Mutating an antibody Fv against a DUF2087 domain-containing protein

The target was a DUF2087 domain-containing protein: MEDNKMTESEMKFRDATIRNFFDKEGRLKSIPGQKKKKLVLLEHLISKLNAENQYTEKEINAFIKQYHDDFCTIRREFIVQGFMDREDNMYRINGREMWTKWEELK

The starting Fv, with its heavy chain (HC) and light chain (LC) each numbered sequentially, was: VH: EVQLVESGGGLVQPGGSLRLSCATSGYISKLARIHWMRQAPGKGLEWVAGIRPGDSRKSHNQRFMDRFTISVDKSTSTAYMQMNSLRAEDTAVYYCARTVYSAEDYYEKGFDVWGQGTLVTVSS VL: DIQMTQSPSSLSASVGDRVTITCRASQDIDDELNWYQQKPGKAPKLLIYYADRLQSGVPSRFSGSGSGTDYTLTISSLQPEDFATYYCQQNNNSPRTFGQGTKVEIK

Folding the sequences together gives this model.
């Protein structure tokens, strides 16, 4: 599978998921219950951060709160799904090889 | 079930080197970390280093960084610790152990699987 | 490094007693505190993670509590198999550090 390009079907699924779960102001309506859709959402939020930065917990909480009030759940999903690592009270974005990839789910 | 088995301990002279191995069996999440701890005879536990096999990200106790180097071979599911310039005070049982994040409650578990330990004796 | 201080260093108790072991961290560790049991000649065994979460397969007589810098392991009714040394360990900041241990002896 090519790492640098999504299929047309994958792009349509991602775009539909974002359209369905984010409002016109870009805020998250609800956290998807289905894992595949949840991963799309998490990846979308991660894309808005600078992959080369480290963030305090306060900074990550504030970032997530722009989109959804339940920042604790989303923050912990970033860790459990491999998008972020937490070390020495700092959060950083993992390389994509660590992510749980929605494209690889059925 | 996940199991960890250490090997490579033994008797070595001061200034010598040993390489410890931690072989894993069973499924290990890419988010897991493999760690080395040591316990000198009659003493407590000390964390030495850890590695995340998924991307080989390492963490080190700075006390040991100049002499001890951790690595992983993904193809054999084996973590290693190279120990150089060994001293008498490095005599200990060395354990490998795993940490993972709990998917149910989203917290990192502590060291939830340990090997049996391997004895390193540094003596003239 | 975050220093972890356990109290007491050792204790003797009878079967059925309530036993309490404390662990103090030199700075706030945000509940990232684990408890282990170690019997002679064996590897440590995880009992409690994240201050109060009971590890699978661990008897319910073990419980953890505390926050900030002060944490407690409680054995509600001591059993003969609970003879061991107990360690706390913080996971908040590198290096990961252990308390010096508490030896529990059965009278």
């Amino acid at each position: 599978m090519e790492d640098n390009k999504m299929t047309e079907s994958e792009m349509k699924f991602r775009d539909a998921t974002i359209r369905n779960f984010f409002d016109k102001e870009g805020r998250l309506k609800s956290i998807p219950g289905q894992k595949k859709k949840k991963l799309v959402l998490l990846e979308h939020l991660i894309s808005k951060l600078n992959a080369e930065n480290q963030y305090t917990e306060k900074e990550i909480n504030a970032f997530i709160k722009q989109y959804h009030d339940d920042f604790c759940t989303i923050r912990r999903e970033f860790i459990v799904q491999g998008f972020m690592d937490r070390e020495d009270n700092m959060y950083r974005i993992n390389g994509r090889e660590m992510w749980t990839k929605w494209e690889e789910l059925k | 079930e996940v199991q960890l088995v250490e090997s490579g301990g033994g008797l070595v002279q001061p200034g010598g080197s040993l390489r410890l191995s931690c072989a894993t069996s069973g499924y290990i999440s890419k988010l897991a970390r493999i760690h080395w701890m040591r316990q000198a005879p009659g003493k407590g536990l000390e964390w030495v280093a850890g590695i995340r096999p998924g991307d080989s990200r390492k963490s080190h106790n700075q006390r040991f960084m100049d002499r001890f180097t951790i690595s992983v071979d993904k193809s054999t599911s084996t973590a290693y610790m190279q120990m150089n310039s060994l001293r008498a005070e490095d005599t200990a049982v060395y354990y490998c152990a795993r940490t993972v994040y709990s998917a149910e409650d989203y917290y990192e578990k502590g060291f939830d699987v340990w090997g049996q330990g391997t004895l390193v004796t540094v003596s003239s | 490094d975050i220093q972890m201080t356990q109290s007491p260093s050792s204790l003797s108790a009878s079967v059925g007693d309530r036993v309490t072991i404390t662990c103090r961290a030199s700075q706030d560790i945000d509940d990232e505190l684990n408890w282990y049991q170690q019997k002679p000649g064996k590897a440590p065994k995880l009992l409690i993670y994240y201050a109060d979460r009971l590890q699978s397969g661990v008897p319910s007589r073990f419980s953890g509590s505390g926050s900030g810098t002060d944490y407690t392991l409680t054995i509600s009714s001591l059993q003969p198999e609970d003879f061991a040394t107990y360690y706390c360990q913080q996971n908040n900041n590198s290096p990961r550090t252990f308390g010096q241990g508490t030896k529990v002896e059965i009278k």

All structures and binding outcomes described here were computed, not measured.

The first mutant combined HC R33F, R52K and S102D, one in each heavy-chain CDR, and ranked far worse than the starting baseline. Both arginines had formed salt bridges with target D85, and HC R52 had also hydrogen-bonded to target N94 and rested against M98. HC S102 had no stable partner. The mutant could not be placed reliably on the target, plausibly because phenylalanine removed a charge and lysine offered fewer hydrogen bonds than arginine.

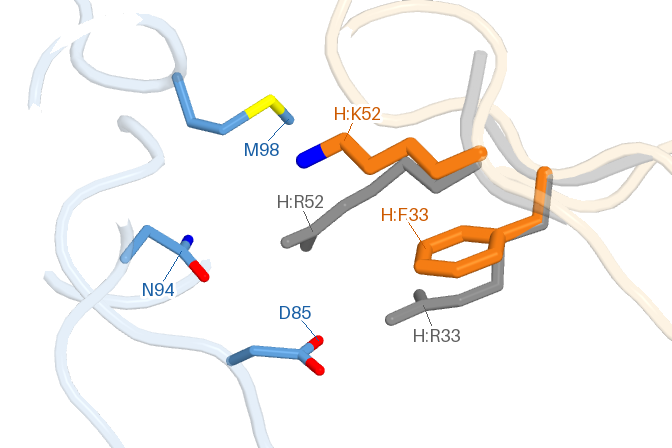
HC R52K and R33F overlaid on the baseline pose near target D85, N94 and M98, with old side chains gray, new ones orange and target residues blue. Dashes in these pictures mark polar contacts in a single prediction; the text follows the consensus of the predictions, so the two can differ.

HC R52M with LC D30W and N92V also came out far behind in the prediction, with no trustworthy pose. Methionine kept a long side chain but could not replace arginine's salt bridge to target D85. Valine gave up the polar side chain of a residue that had hydrogen-bonded to target N89. Any relief from removing the LC D30 charge near target E57 was apparently outweighed.

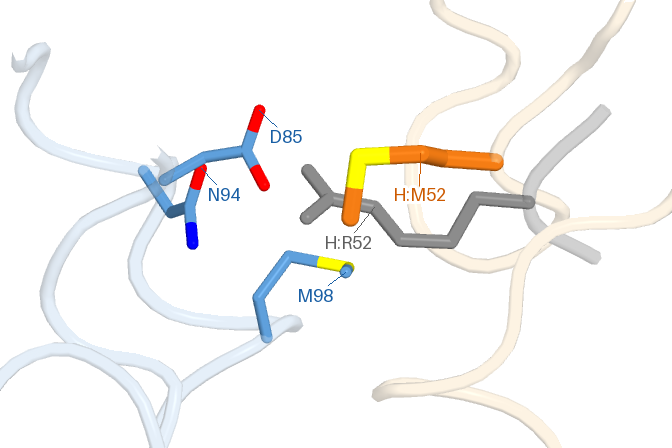
HC R52M with target D85, N94 and M98.

Next came HC R33K, R52H and G54Y, a predicted loss. The lysine paired with target D85 and E87, and the tyrosine in CDR-H2 settled against target M98. Histidine, however, retained only the M98 contact, losing D85 and N94. Its shorter, mostly neutral side chain was a likely liability.

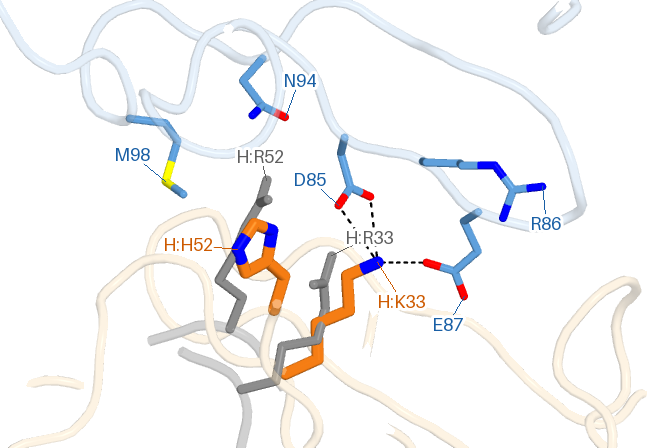
HC R52H and R33K with target D85, R86, E87, N94 and M98.

HC P53I and D105I with LC N91S ranked better and became the baseline. None of these positions made a lasting target contact before or after, so the effect seemed indirect, perhaps through loop shape. Elsewhere, HC S59 gained a hydrogen bond to target E87, HC A103 met target R76 and HC Y107 met target R86. HC L31 and Y106 lost touch with target V80, and HC K30 with the target W99 backbone.

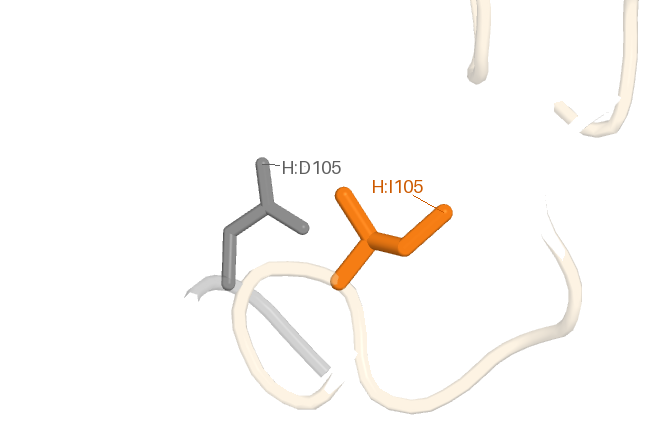
HC D105I, with the old binder overlaid on the new pose and no target residue near enough to draw.

Two CDR-L3 mutations, LC N92L and N93L, gave a predicted gain and were carried forward. LC position 92 traded a backbone hydrogen bond to target N89 for packing against it, while position 93 went from grazing target D88 to lying against it. Target E87 also switched its salt bridge from LC R96 to HC R33. Leucine may simply have fitted the surface of this target loop better, polar though the loop is.

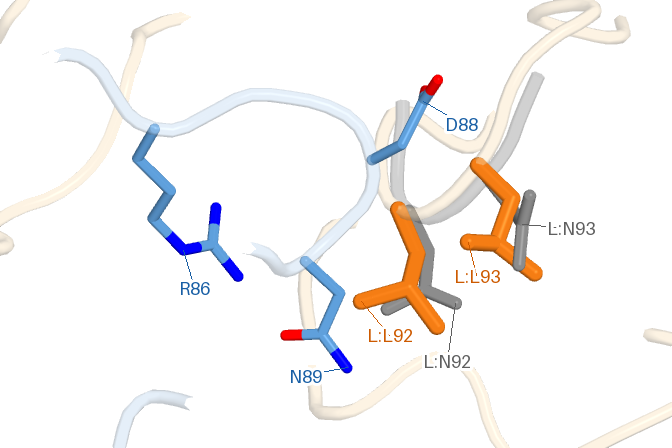
LC N92L and N93L beside target R86, D88 and N89.

For HC R52F with LC L93R, the predicted effect was strongly negative. Phenylalanine still lay against target D85 and M98, but made neither the D85 salt bridge nor the N94 hydrogen bond, suggesting that filling the space was not enough. The new LC arginine only brushed target D88 and N89, giving up leucine's packing without forming a charge pair.

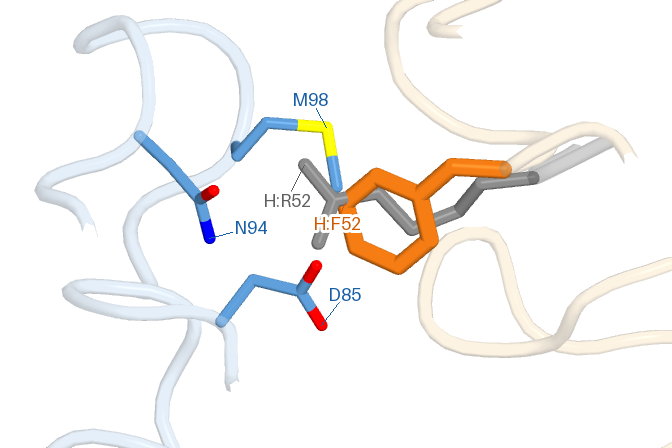
HC R52F with target D85, N94 and M98.

The mutant carrying HC Y107D with LC L92N and S94N ranked worse. In CDR-H3, aspartate formed a salt bridge with target R86, but lost tyrosine's hydrogen bond to target E57 and its packing against both residues. LC N92 replaced packing with a backbone hydrogen bond to target N89, while LC N94 kept its backbone bond to target D88. The new polar contacts apparently did not repay the lost packing.

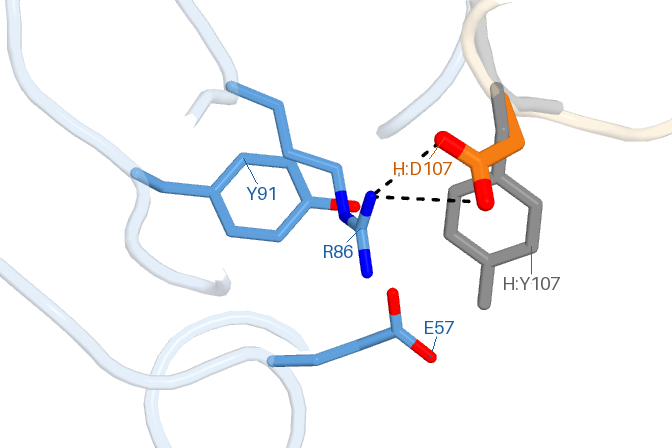
HC Y107D among target E57, R86 and Y91.

Pairing HC D55M with LC L92Q brought a large predicted loss. Methionine removed a negative charge near target E97 and leaned on target N94 and M98, which looked favorable. But HC R52 lost its hydrogen bond to N94, which bonded to HC R57 instead, and the LC glutamine scarcely reached target D88 and N89. Either disturbance could have outweighed the reduced repulsion.

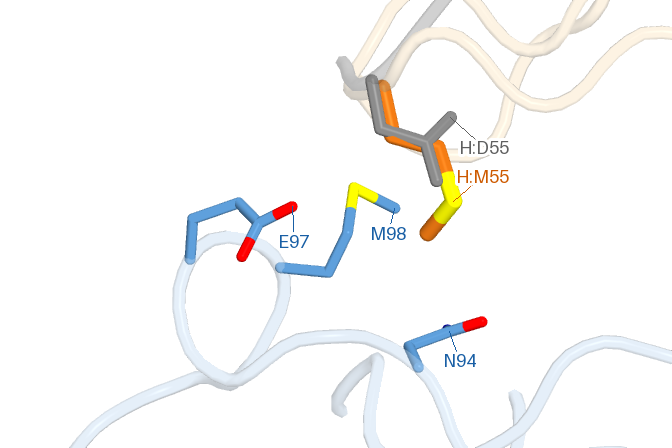
HC D55M near target N94, E97 and M98.

LC L92F and S94Y together ranked far worse. Phenylalanine contacted target N89 as leucine had. Tyrosine kept the backbone bond to target D88 and rested on E87, but lost serine's side-chain hydrogen bond to D88. HC S59 also let go of target E87, and HC Y101 and A103 of target R76, so the two rings may have shifted how the Fv sat.

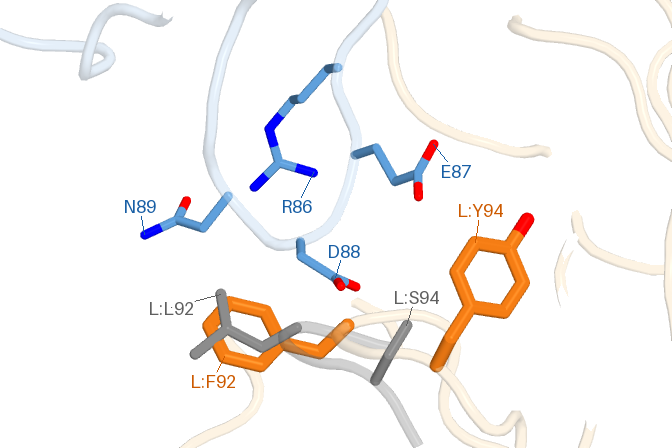
LC L92F and S94Y along target R86, E87, D88 and N89.

With HC L31W and D55E plus LC L92V, the design came out far behind in the prediction. Tryptophan in CDR-H1 kept the contact with target G82 and added packing and a hydrogen bond at target M98, which the glutamate also touched. Valine, shorter than leucine, hardly reached target N89. HC R52 again lost target N94 and CDR-H3 lost some packing, so local gains may have come at the expense of established contacts.

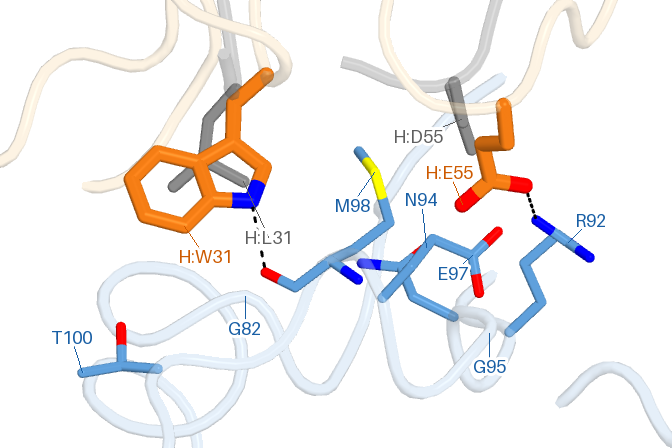
HC L31W and D55E with target G82, R92, N94, G95, E97, M98 and T100.

HC G54P with LC L93R had a negative predicted effect. Proline made fuller contact with target M98 than glycine had, though it also restricts the backbone. Arginine exchanged leucine's packing for a hydrogen bond to the target D88 backbone, and LC S94 lost its side-chain bond to D88. Once more, arginine beside this acid produced no salt bridge.

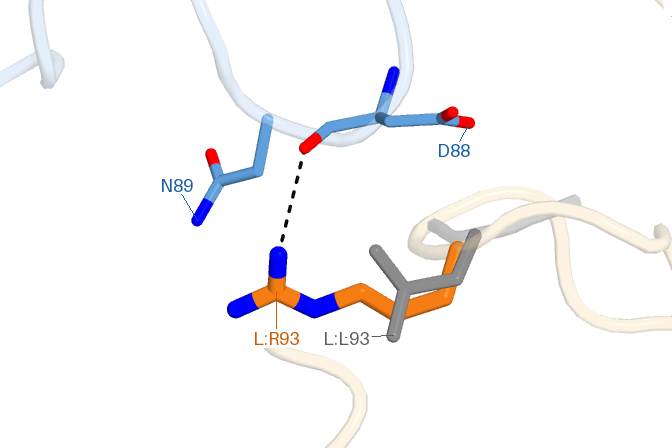
LC L93R beside target D88 and N89.

HC L31F, Y106D and Y107R came out ahead in the prediction, and all three entered the baseline. Phenylalanine extended the contact at target G82 to M98. HC D106 formed salt bridges with target R75 and R76, where tyrosine had only rested on R76. HC R107 turned a hydrogen bond to target E57 into a salt bridge and still lay against R86, despite the nearby positive charges of target R75 and R86. Better charge matching in CDR-H3 was a plausible cause, though no mutation was tested alone.

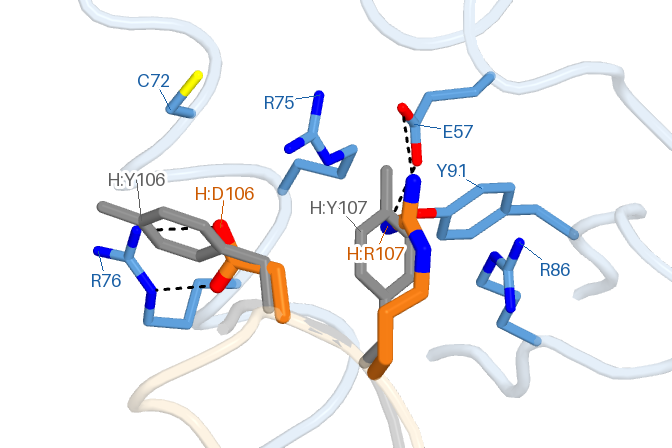
HC Y107R and Y106D with target E57, C72, R75, R76, R86 and Y91.

HC F31I and Y101F with LC S94R ranked about level, leaving the baseline unchanged. Isoleucine touched target V80 instead of G82 and M98, and HC F101 added target R76 to its contacts with I79 and V80. The LC arginine formed salt bridges with target E87 and D88, but HC R33 lost its own to E87. These exchanges may have roughly cancelled.

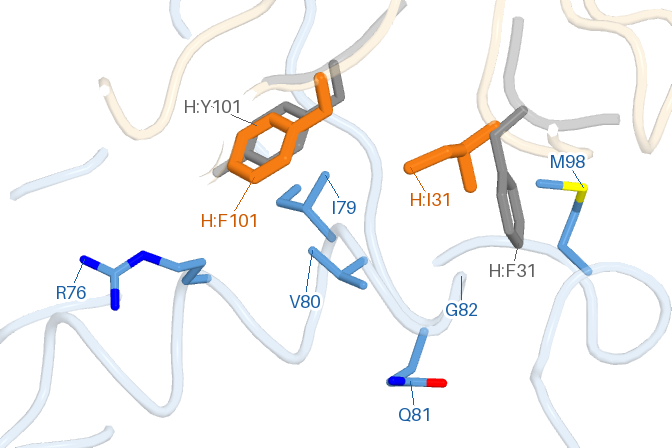
HC F31I and Y101F with target R76, I79, V80, Q81, G82 and M98.

Combining HC R52K and Y101R with LC L92F produced a large predicted loss. Lysine preserved the salt bridge to target D85 but not the packing against it or the bond to N94, suggesting that charge alone could not stand in for arginine. HC R101 kept target I79 but lost V80, and HC D106 lost its salt bridge to target R76. The LC phenylalanine still touched target N89.

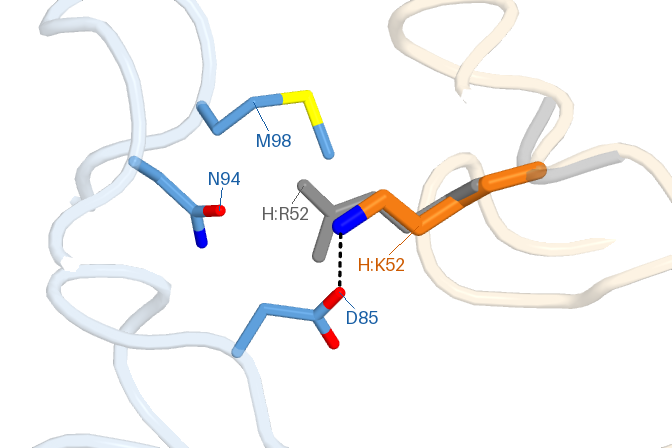
HC R52K with target D85, N94 and M98.

HC Y101R, this time with LC L93K and S94G, ranked worse. Arginine gained a salt bridge to target D85 and a bond to the R86 backbone, but again left V80, while HC A103 and D106 lost their polar links to target R76. Lysine lay against target D88 without pairing with it, and glycine removed serine's side-chain bond there. An aromatic ring at HC 101 probably suited the hydrophobic patch on the target helix better.

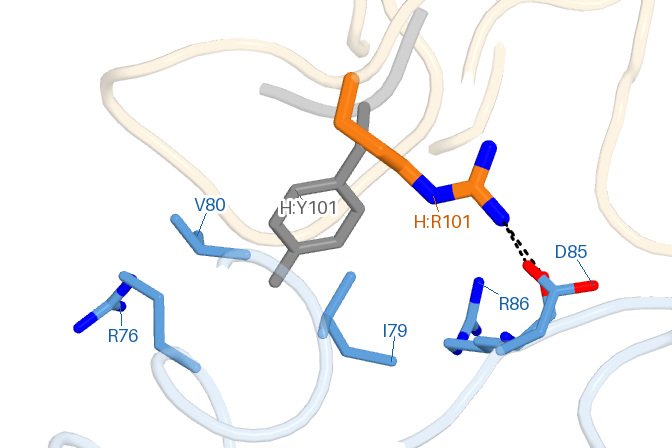
HC Y101R among target R76, I79, V80, D85 and R86.

The combination of HC R52W and D106V with LC E32I fell far behind in the prediction, and no dependable complex emerged. Each mutation made a salt-bridging residue hydrophobic: HC R52 had paired with target D85, HC D106 with target R75 and R76, and LC E32 with target R86. Those target charges were presumably left short of partners.

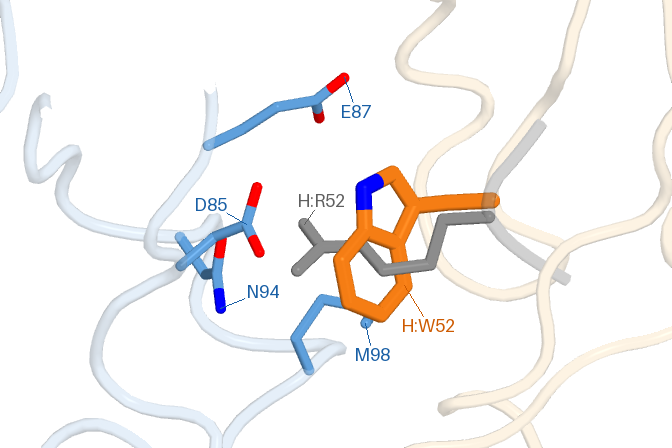
HC R52W with target D85, E87, N94 and M98.

For HC R33Y and R107Y, the predicted effect was negative. HC Y33 made a hydrogen bond to target D85 in place of salt bridges to D85 and E87. HC Y107 likewise reduced the target E57 salt bridge to a hydrogen bond, while staying against R86. Neutral donors seemed to serve these acids less well, although the two positions could not be judged separately.

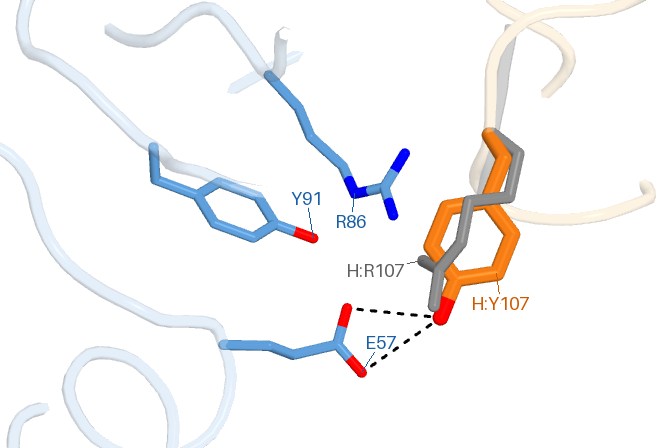
HC R107Y among target E57, R86 and Y91.

HC G54E and S59A with LC L92W ranked worse. Glutamate reached target M98, which glycine had only skimmed, but HC K30 lost its packing there. Alanine removed serine's hydrogen bond to target E87, and the HC R33 salt bridge to E87 disappeared too. Tryptophan maintained contact with target N89, so the weakened network around E87 was one plausible explanation.

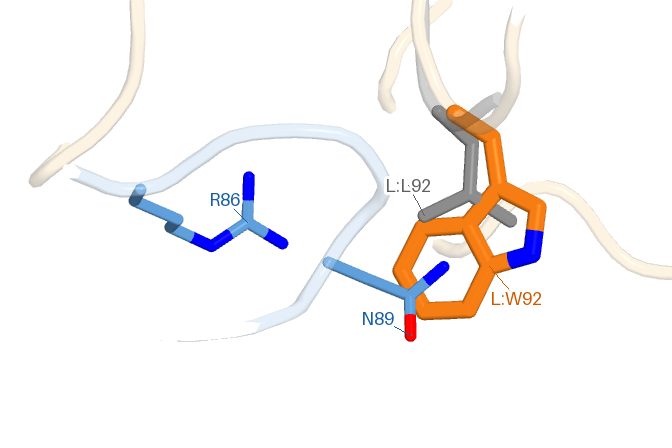
LC L92W beside target R86 and N89.

The best design overall carried HC L31F, P53I, D105I, Y106D and Y107R with LC N91S, N92L and N93L. It ranked far better than the start, and its interface was predicted with confidence.

Its sequence was: VH: EVQLVESGGGLVQPGGSLRLSCATSGYISKFARIHWMRQAPGKGLEWVAGIRIGDSRKSHNQRFMDRFTISVDKSTSTAYMQMNSLRAEDTAVYYCARTVYSAEIDREKGFDVWGQGTLVTVSS VL: DIQMTQSPSSLSASVGDRVTITCRASQDIDDELNWYQQKPGKAPKLLIYYADRLQSGVPSRFSGSGSGTDYTLTISSLQPEDFATYYCQQSLLSPRTFGQGTKVEIK

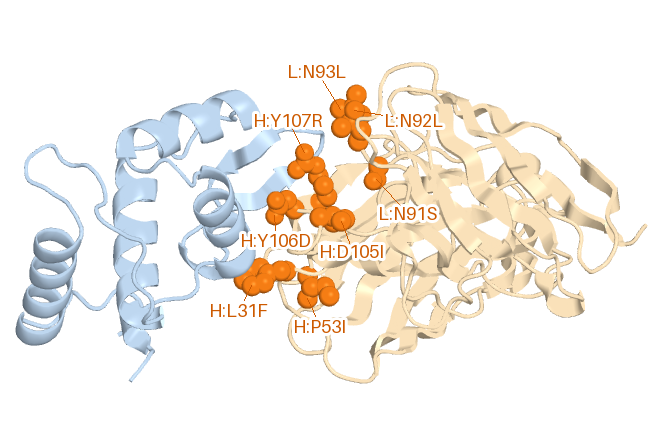
The whole final complex, with the target pale blue, the binder pale orange and side chains that differ from the start as orange spheres.

The predictions favored a binder that matched this target's charges patch by patch. Target D85 and E87 were best served by arginines at HC 33 and 52, supported by HC S59. HC R52 combined charge, packing and a hydrogen bond to target N94, and every mutant that replaced it fell behind, though always alongside other mutations. The favored design also set an acid at HC 106 against target R75 and R76, an acid at LC 32 against R86, and an arginine at HC 107 against E57.

Around those pairs, the predictions favored an aromatic residue at HC 101 over target I79 and V80, a hydrophobic one at HC 31 near target G82 and M98, and leucines at LC 92 and 93 against target N89 and D88. Serine suited LC 94, where arginine also appeared tolerable. They argued against neutralizing the salt bridges, replacing HC G54, using smaller, polar or aromatic residues at LC 92, or adding positive charge at LC 93 or HC 101 merely because an acid lay nearby. New contacts generally failed to yield a predicted gain when the existing ones to target R76, D85, E87 or N94 were disturbed.